# Substitutions in a minibinder against an HTH hxlR-type protein

The target was the HTH hxlR-type domain-containing protein from Methanomicrobia.

Target sequence: MKKNSNGICLCPLEGIITTISKKWAILIISALGHHERLRFHDLMGVLEGISPKTLTDMLKELQKEGLIQREAFAEIPPRVEYYLTEDGKKLCEAVIPLIQWVENRDDIHQKNT

Starting minibinder sequence: SPRAEALIFATAASLMLEILQRSGGDPETRRRLRDEMRELERRYGPAVPPPIPEYFRRIFGIDQ

Computed backbone of the complex, before any changes:
């Protein structure tokens, strides 16, 4: 067993790692990779258990990092959609196989609970 | 872009670290993640400041 307590948050990764390591961030990216474009309510439905405040905060952070884009359409009522940027698509390609592999392992290892 | 590549590296590497921690570091998971990290660094590592890829190489046991 080993622990590091010497400023593990000292590197440029601190903000990025914190944001992306949250379970909802990766799930949002995956959902948008699967469905191309979703509204806020669609994301709430796909991400069961997420609160509106958490989803709002996560979407803002992902947009700030350039991984998703928000597009508002002048309709009545206004329609807002979210989608992956080109960078978000590349991220999706890098992480989705890992997510699927983890999910398959979890199924196998926890089948008798 | 270089920022995008750095973000992709950081994101995927952080996910791999979390997977390793959740698995308790079992040998098969560590081997799979080492292979994935090696490819990740090949594709996106050049855009990442040098201390960061080295940090992940040491975590996953990647030799130079």
């Amino acid at each position: 067993m080993k622990k590091n307590s010497n400023g593990i948050c000292l590197c440029p990764l601190e903000g990025i790692i914190t944001t992306i390591s949250k379970k909802w961030a990766i799930l949002i990216i995956s959902a948008l990779g699967h469905h191309e474009r979703l509204r806020f309510h669609d994301l709430m439905g796909v991400l069961e258990g997420i609160s509106p405040k958490t989803l709002t905060d996560m979407l803002k952070e992902l947009q700030k990092e350039g991984l998703i884009q928000r597009e508002a359409f002048a309709e009545i009522p206004p329609r807002v959609e979210y989608y992956l940027t080109e960078d978000g698509k590349k991220l999706c390609e890098a992480v989705i196989p890992l997510i699927q592999w983890v999910e398959n392992r979890d199924d196998i290892h926890q089948k008798n609970t | 872009s270089p920022r995008a590549e750095a973000l992709i590296f950081a994101t995927a590497a952080s996910l791999m670290l979390e997977i390793l921690q959740r698995s308790g570091g079992d040998p098969e998971t560590r081997r799979r993640l080492r292979d994935e990290m090696r490819e990740l660094e090949r594709r996106y590592g050049p855009a990442v400041p040098p201390p960061i890829p080295e940090y992940f190489r040491r975590i996953f046991g990647i030799d130079q």

All structures and effects on binding described here came from computational predictions of the interface, not from measurements.

Mutant 1. Against the target, A4Y made for a far worse predicted binder than the starting design. Ala4, early in the binder's first helix, had rested against target Asp87, and with tyrosine there the binder could not be placed reliably. The site may have had too little room for an aromatic ring. The starting design remained the running best.

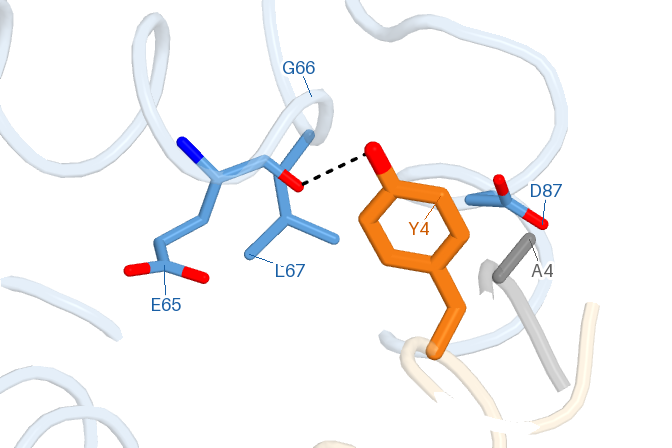
A4Y near target Glu65, Gly66, Leu67 and Asp87, with the old side chain in gray, the new one in orange and target residues in blue. In every panel, a dashed line is a polar contact in that particular model; the text goes by what most predictions agree on, which may be fewer bonds.

Mutant 2. With I19V, the binder was predicted to bind the target less readily, and the substitution was dropped. Ile19 in binder helix 1 had touched target Val102, whereas the valine mutant had no dependable binding arrangement. Valine is similarly branched but one carbon smaller, which suggests that reach mattered at this hydrophobic contact.

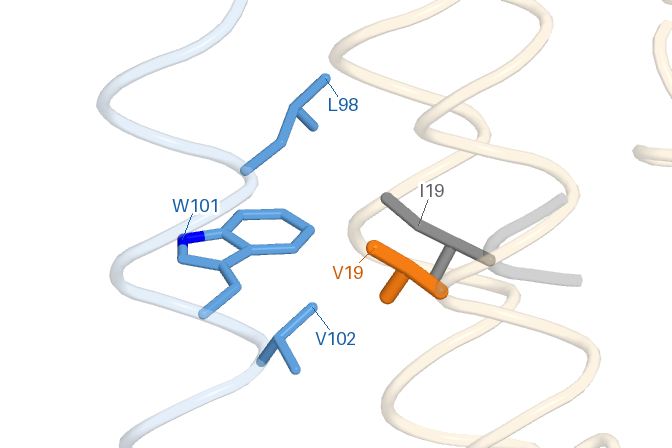
I19V beside target Leu98, Trp101 and Val102.

Mutant 3. Carrying A4K, the binder was expected to bind far worse than the running best. Lysine might in principle have paired with target Asp87, which the alanine had touched, but no trustworthy complex emerged. Since tyrosine and lysine differ in chemistry yet fared alike, size was the likelier problem. The binder kept Ala4.

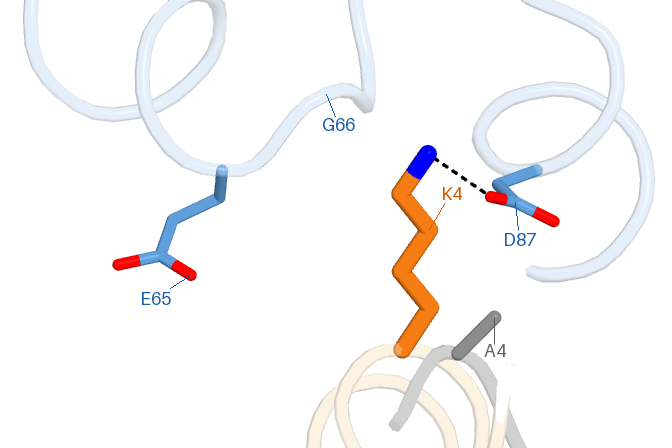
A4K beside target Glu65, Gly66 and Asp87.

Mutant 4. I8D was computed to be highly unfavorable for binding and was discarded. Ile8 in binder helix 1 had lain against target Lys90 and Leu91; the aspartate mutant could not be positioned with any certainty. A short carboxylate was probably a poor replacement for this nonpolar packing, even with a lysine nearby.

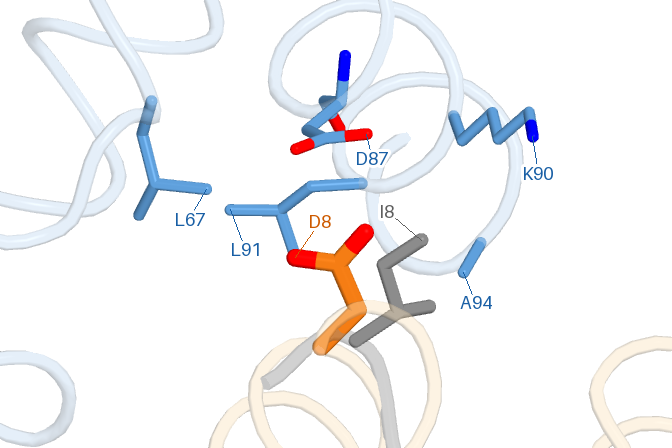
I8D laid onto the earlier design's pose, with target Leu67, Asp87, Lys90, Leu91 and Ala94.

Mutant 5. With I52D in place, modelled binding was far weaker than for the running best, which was still the starting design. Ile52 in binder helix 3 had contacted target Leu13, and the mutant had no well-defined placement. A charge here may have spoiled that hydrophobic contact or disturbed the binder's own fold.

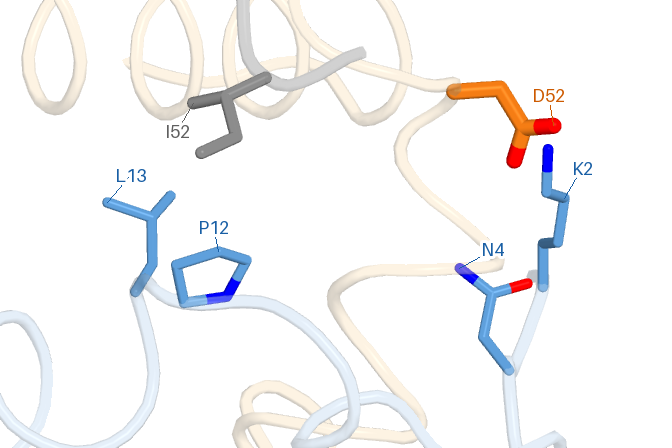
I52D laid onto the earlier design's pose, with target Lys2, Asn4, Pro12 and Leu13.

Mutant 6. A10D made for a far better predicted binder. Ala10 in binder helix 1 had only grazed target Leu13 and Ile16. The aspartate formed a salt bridge with Lys22, on a target helix, and the binder settled into a shifted position. The gain plausibly came from giving a little-used position a charged partner, whereas the earlier aspartates had each displaced a packed isoleucine. This mutant became the running best.

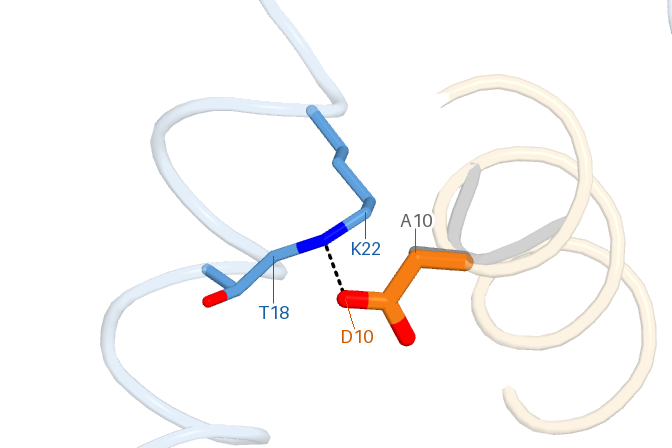
A10D with target Thr18 and Lys22, the old binder laid onto the new pose.

Mutant 7. After Y55W, the binder was expected to engage the target much less readily. Tyr55 in binder helix 3 had leaned on target Leu10, but the tryptophan held no consistent contact. The binder moved, bringing its Tyr44 against target Lys90. The larger ring may not have fitted where tyrosine did, and it was not kept.

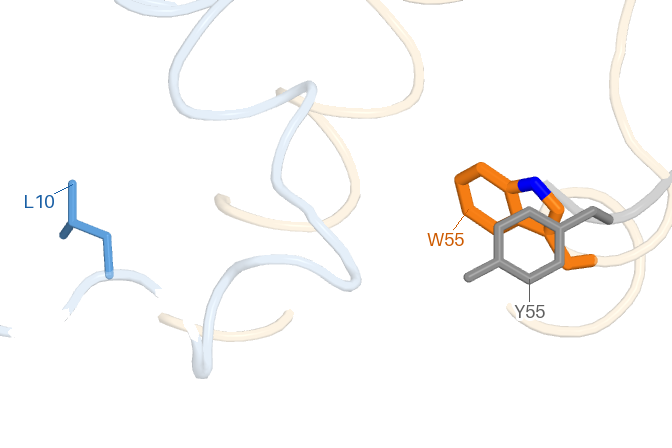
Y55W beside target Leu10.

Mutant 8. Carrying R3N, the binder was predicted to bind like the running best, which stayed unchanged. Arg3 in binder helix 1 had lain along target Glu65 and formed a salt bridge with it; asparagine found no lasting partner. The binder shifted, and its Tyr44 met target Lys90. Either the salt bridge contributed little or the rearrangement offset its loss.

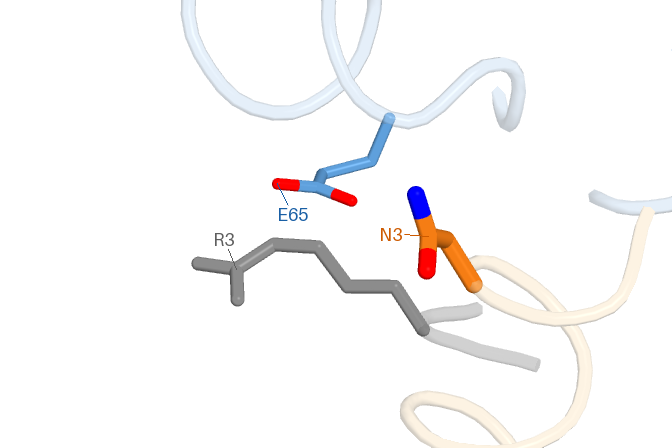
R3N beside target Glu65.

Mutant 9. S1N was neutral for computed binding and was not carried forward. Ser1, in the binder's N-terminal loop, had made a backbone hydrogen bond to target Asp87, which the asparagine only brushed. In the shifted complex, binder Glu28 gained a salt bridge with target Arg105, so one polar contact may have made up for another.

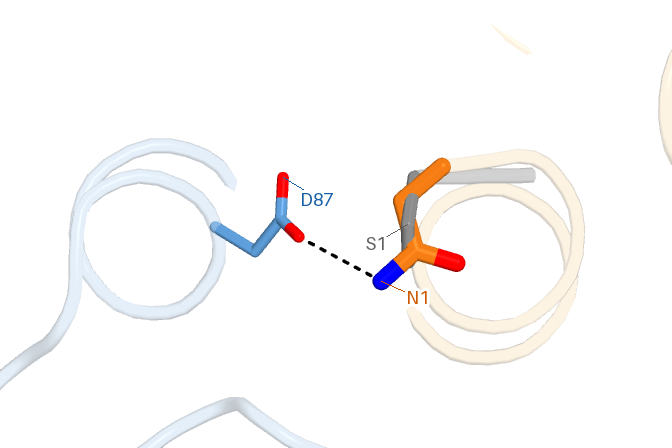
S1N beside target Asp87.

Mutant 10. With R32F in place, predicted binding was stronger than for the running best. Arg32 in binder helix 2 had contacted target Trp101, while phenylalanine spread across target Pro97, Leu98 and Trp101. An aromatic ring probably suited this nonpolar helical surface better than a flexible, charged chain. The binder also repositioned: its Glu28 met target Trp101 and formed a salt bridge with target Arg105, and its Thr29 hydrogen-bonded to the same tryptophan. R32F joined A10D in the running best.

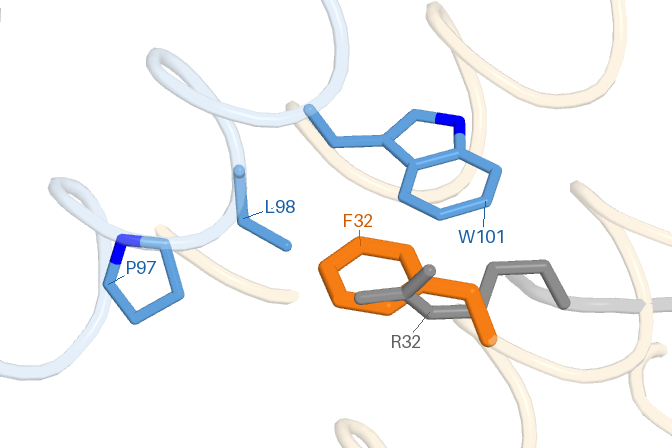
R32F with target Pro97, Leu98 and Trp101.

Mutant 11. Against the target, E18R with E36R made for an essentially unchanged binder in the prediction. Position 18 in binder helix 1 had no persistent target contact with either side chain. In binder helix 2, Glu36 had touched target Leu98, and arginine reached target Pro97 as well. Neither position formed a salt bridge with the target, which may explain why reversing both charges was tolerated. The pair was not kept.

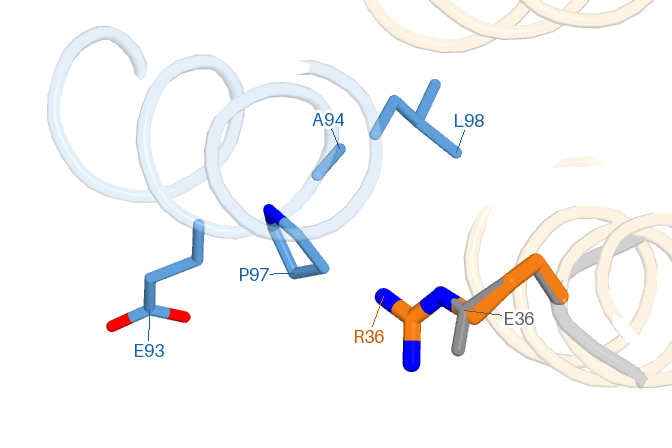
E36R with target Glu93, Ala94, Pro97 and Leu98.

Mutant 12. Given S14T and S23P, both in helix 1, the binder was expected to bind as before. Threonine preserved the contact of binder Ser14 with target Lys22, while proline gave up that of binder Ser23 with target Ile108. As the complex shifted, binder Arg22 gained a salt bridge with target Asp106, and binder Phe32 lost touch with target Pro97. These changes may have balanced out, and neither substitution was retained.

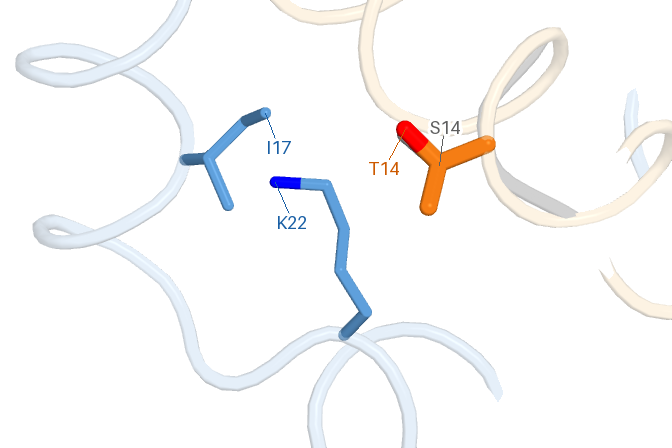
S14T with target Ile17 and Lys22, the old binder laid onto the new pose.

Mutant 13. Carrying D26Y, the binder was modelled as binding about as well as the running best. Asp26, in the loop after the binder's first helix, had formed a salt bridge with target Arg105, which tyrosine scarcely reached. That bridge seemed dispensable, perhaps because binder Glu28 also paired with the arginine. The running best kept its aspartate.

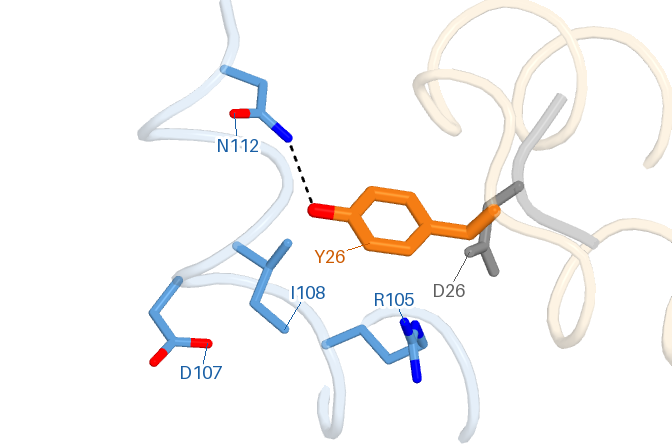
D26Y with target Arg105, Asp107, Ile108 and Asn112.

Mutant 14. L7Y together with T11V was favorable for predicted binding. In binder helix 1, Leu7 had contacted target Glu65 and Leu67. Tyrosine kept both, extended to target Glu61 and Leu62, and hydrogen-bonded to that Glu61. Binder Val11 sat against target Ile26 and Leu91 as threonine had, but offered these hydrophobic residues a methyl in place of a hydroxyl. Either change could have helped, and neither was tested alone. Although binder Arg3 came close to the like-charged target Lys64, the mutant became the running best.

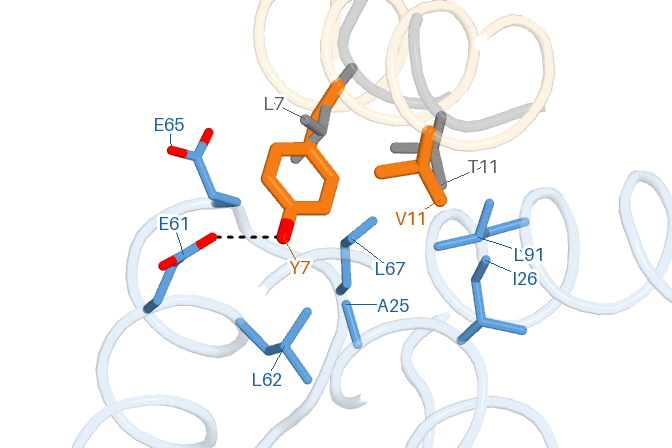
L7Y and T11V with target Ile26, Glu61, Leu62, Glu65, Leu67 and Leu91.

Mutant 15. With M16S in place, computed binding was about the same as for the running best. Met16 in binder helix 1 had rested on target Leu98, and serine made only glancing contact. Binder Leu15 and Phe32 also covered that leucine, which may have made the methionine redundant. The substitution was not adopted.

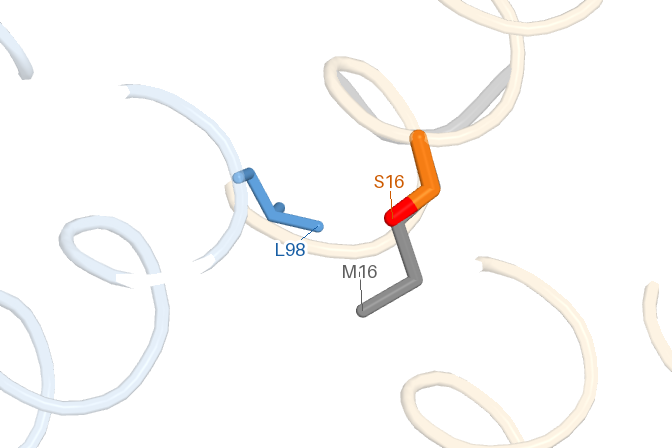
M16S beside target Leu98.

Mutant 16. L15K with E28K made for a far worse predicted binder and was rejected. Leu15 in binder helix 1 had nestled among target Ile26, Val95 and Leu98, while Glu28 in binder helix 2 had touched target Trp101 and paired with target Arg105. The mutant gave no reliable complex. One lysine would put a charge in a hydrophobic patch and the other could repel the arginine, but their effects could not be separated.

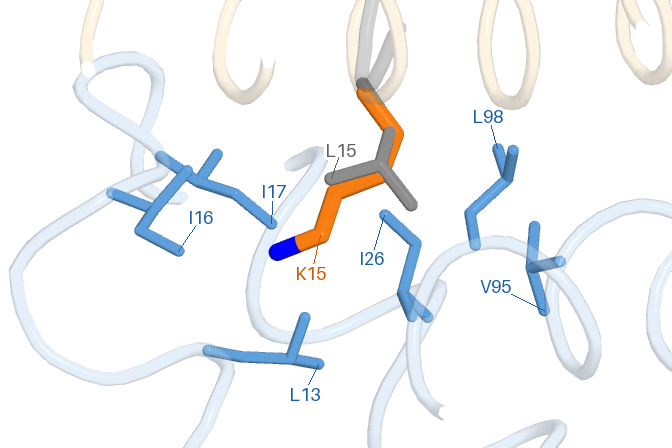
L15K laid onto the earlier design's pose, with target residues including Ile26, Val95 and Leu98.

Mutant 17. With L15P, the binder was predicted to bind much less readily, and its position on the target became uncertain. Proline would lack the leucine's reach toward target Ile26, Val95 and Leu98, and it cannot donate the backbone hydrogen bond that a helix needs. Lost packing, a distorted helix 1 or both could have been responsible. The binder kept Leu15.

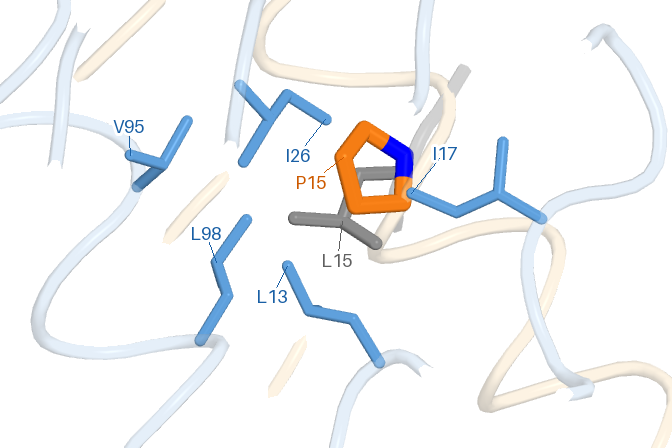
L15P laid onto the earlier design's pose, with target Leu13, Ile17, Ile26, Val95 and Leu98.

Mutant 18. Carrying Y44F, the binder was expected to bind like the running best. Either ring at this site in binder helix 2 lay against target Lys90, so the hydroxyl appeared unimportant. Elsewhere, binder Glu5 gained a salt bridge with target Lys90 but approached the like-charged target Asp87, and binder Arg43 paired with target Glu93. The added bridges brought no evident net benefit, and the running best stood.

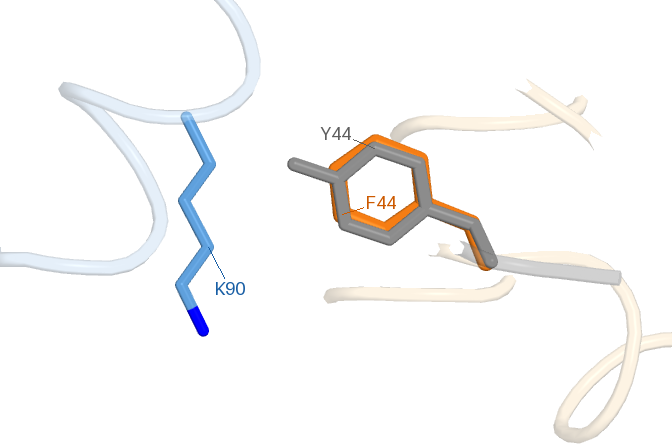
Y44F beside target Lys90.

Mutant 19. A4V combined with F32L was strongly unfavorable for modelled binding. Valine in binder helix 1 still touched target Asp87, but binder Ser1 lost its backbone hydrogen bond to that residue. Leucine in binder helix 2 kept target Trp101 while losing target Pro97 and Leu98. The salt bridge from binder Glu28 to target Arg105 also disappeared, as did the hydrogen bond from binder Thr29 to target Trp101. Crowding at position 4 and reduced coverage at position 32 were both plausible causes, though neither was isolated. The pair was discarded.

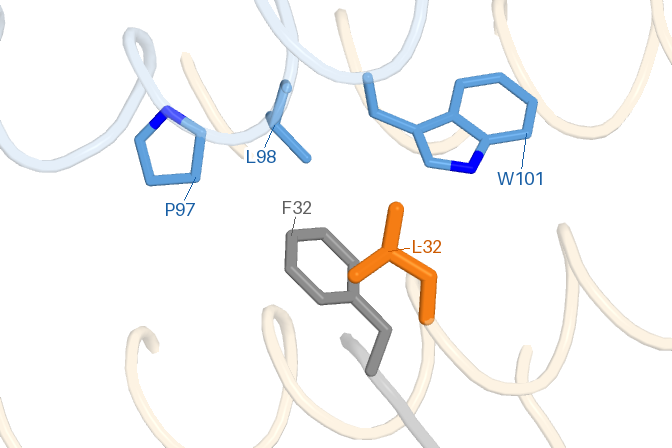
F32L with target Pro97, Leu98 and Trp101.

The best design overall was mutant 14, carrying L7Y, A10D, V at position 11 from T11V, and R32F. It was predicted to bind far better than the starting design, with a confidently modelled interface.

Final sequence: SPRAEAYIFDVAASLMLEILQRSGGDPETRRFLRDEMRELERRYGPAVPPPIPEYFRRIFGIDQ

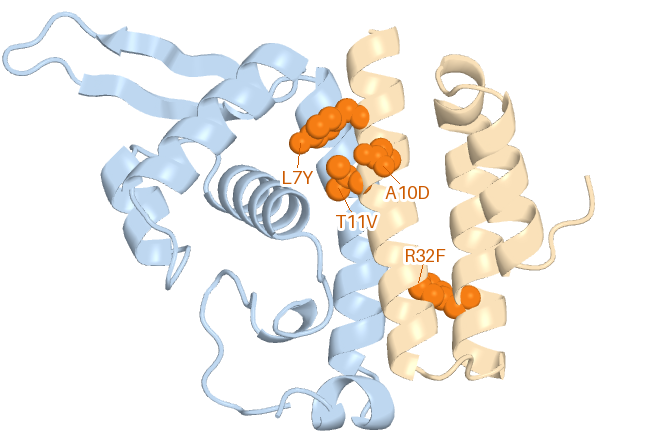
The whole final complex, with the target in pale blue, the binder in pale orange and the side chains that differ from the start as orange spheres.

The predictions favored a binder whose first helix presented a hydrophobic face with well-placed polar partners beside it. Binder Ile8, Val11, Leu15 and Ile19 together covered target Ile26, Leu91, Val95, Leu98 and Val102. An aspartate at binder position 10, paired with target Lys22, gave the largest predicted gain. Binder Tyr7, favored jointly with Val11, added packing and a hydrogen bond at target Glu61. On the second helix, the predictions favored an aromatic ring at position 32 over target Pro97, Leu98 and Trp101, accompanied by polar contacts from binder Glu28 and Thr29.

The predictions argued for keeping binder position 4 as small as alanine, and against a charge at Ile8, a shorter chain at Ile19 or proline at Leu15. Lysines at binder positions 15 and 28 were disfavored as a pair. Aspartate at binder position 52 and tryptophan at 55 also fared badly in earlier designs, although neither position contacted the target in the final model. The substitutions tried at binder positions 1, 3, 14, 16, 18, 23, 26, 36 and 44 changed little, suggesting that rearranging peripheral contacts offered less than preserving the hydrophobic face, the aromatic packing and the acidic partner for target Lys22.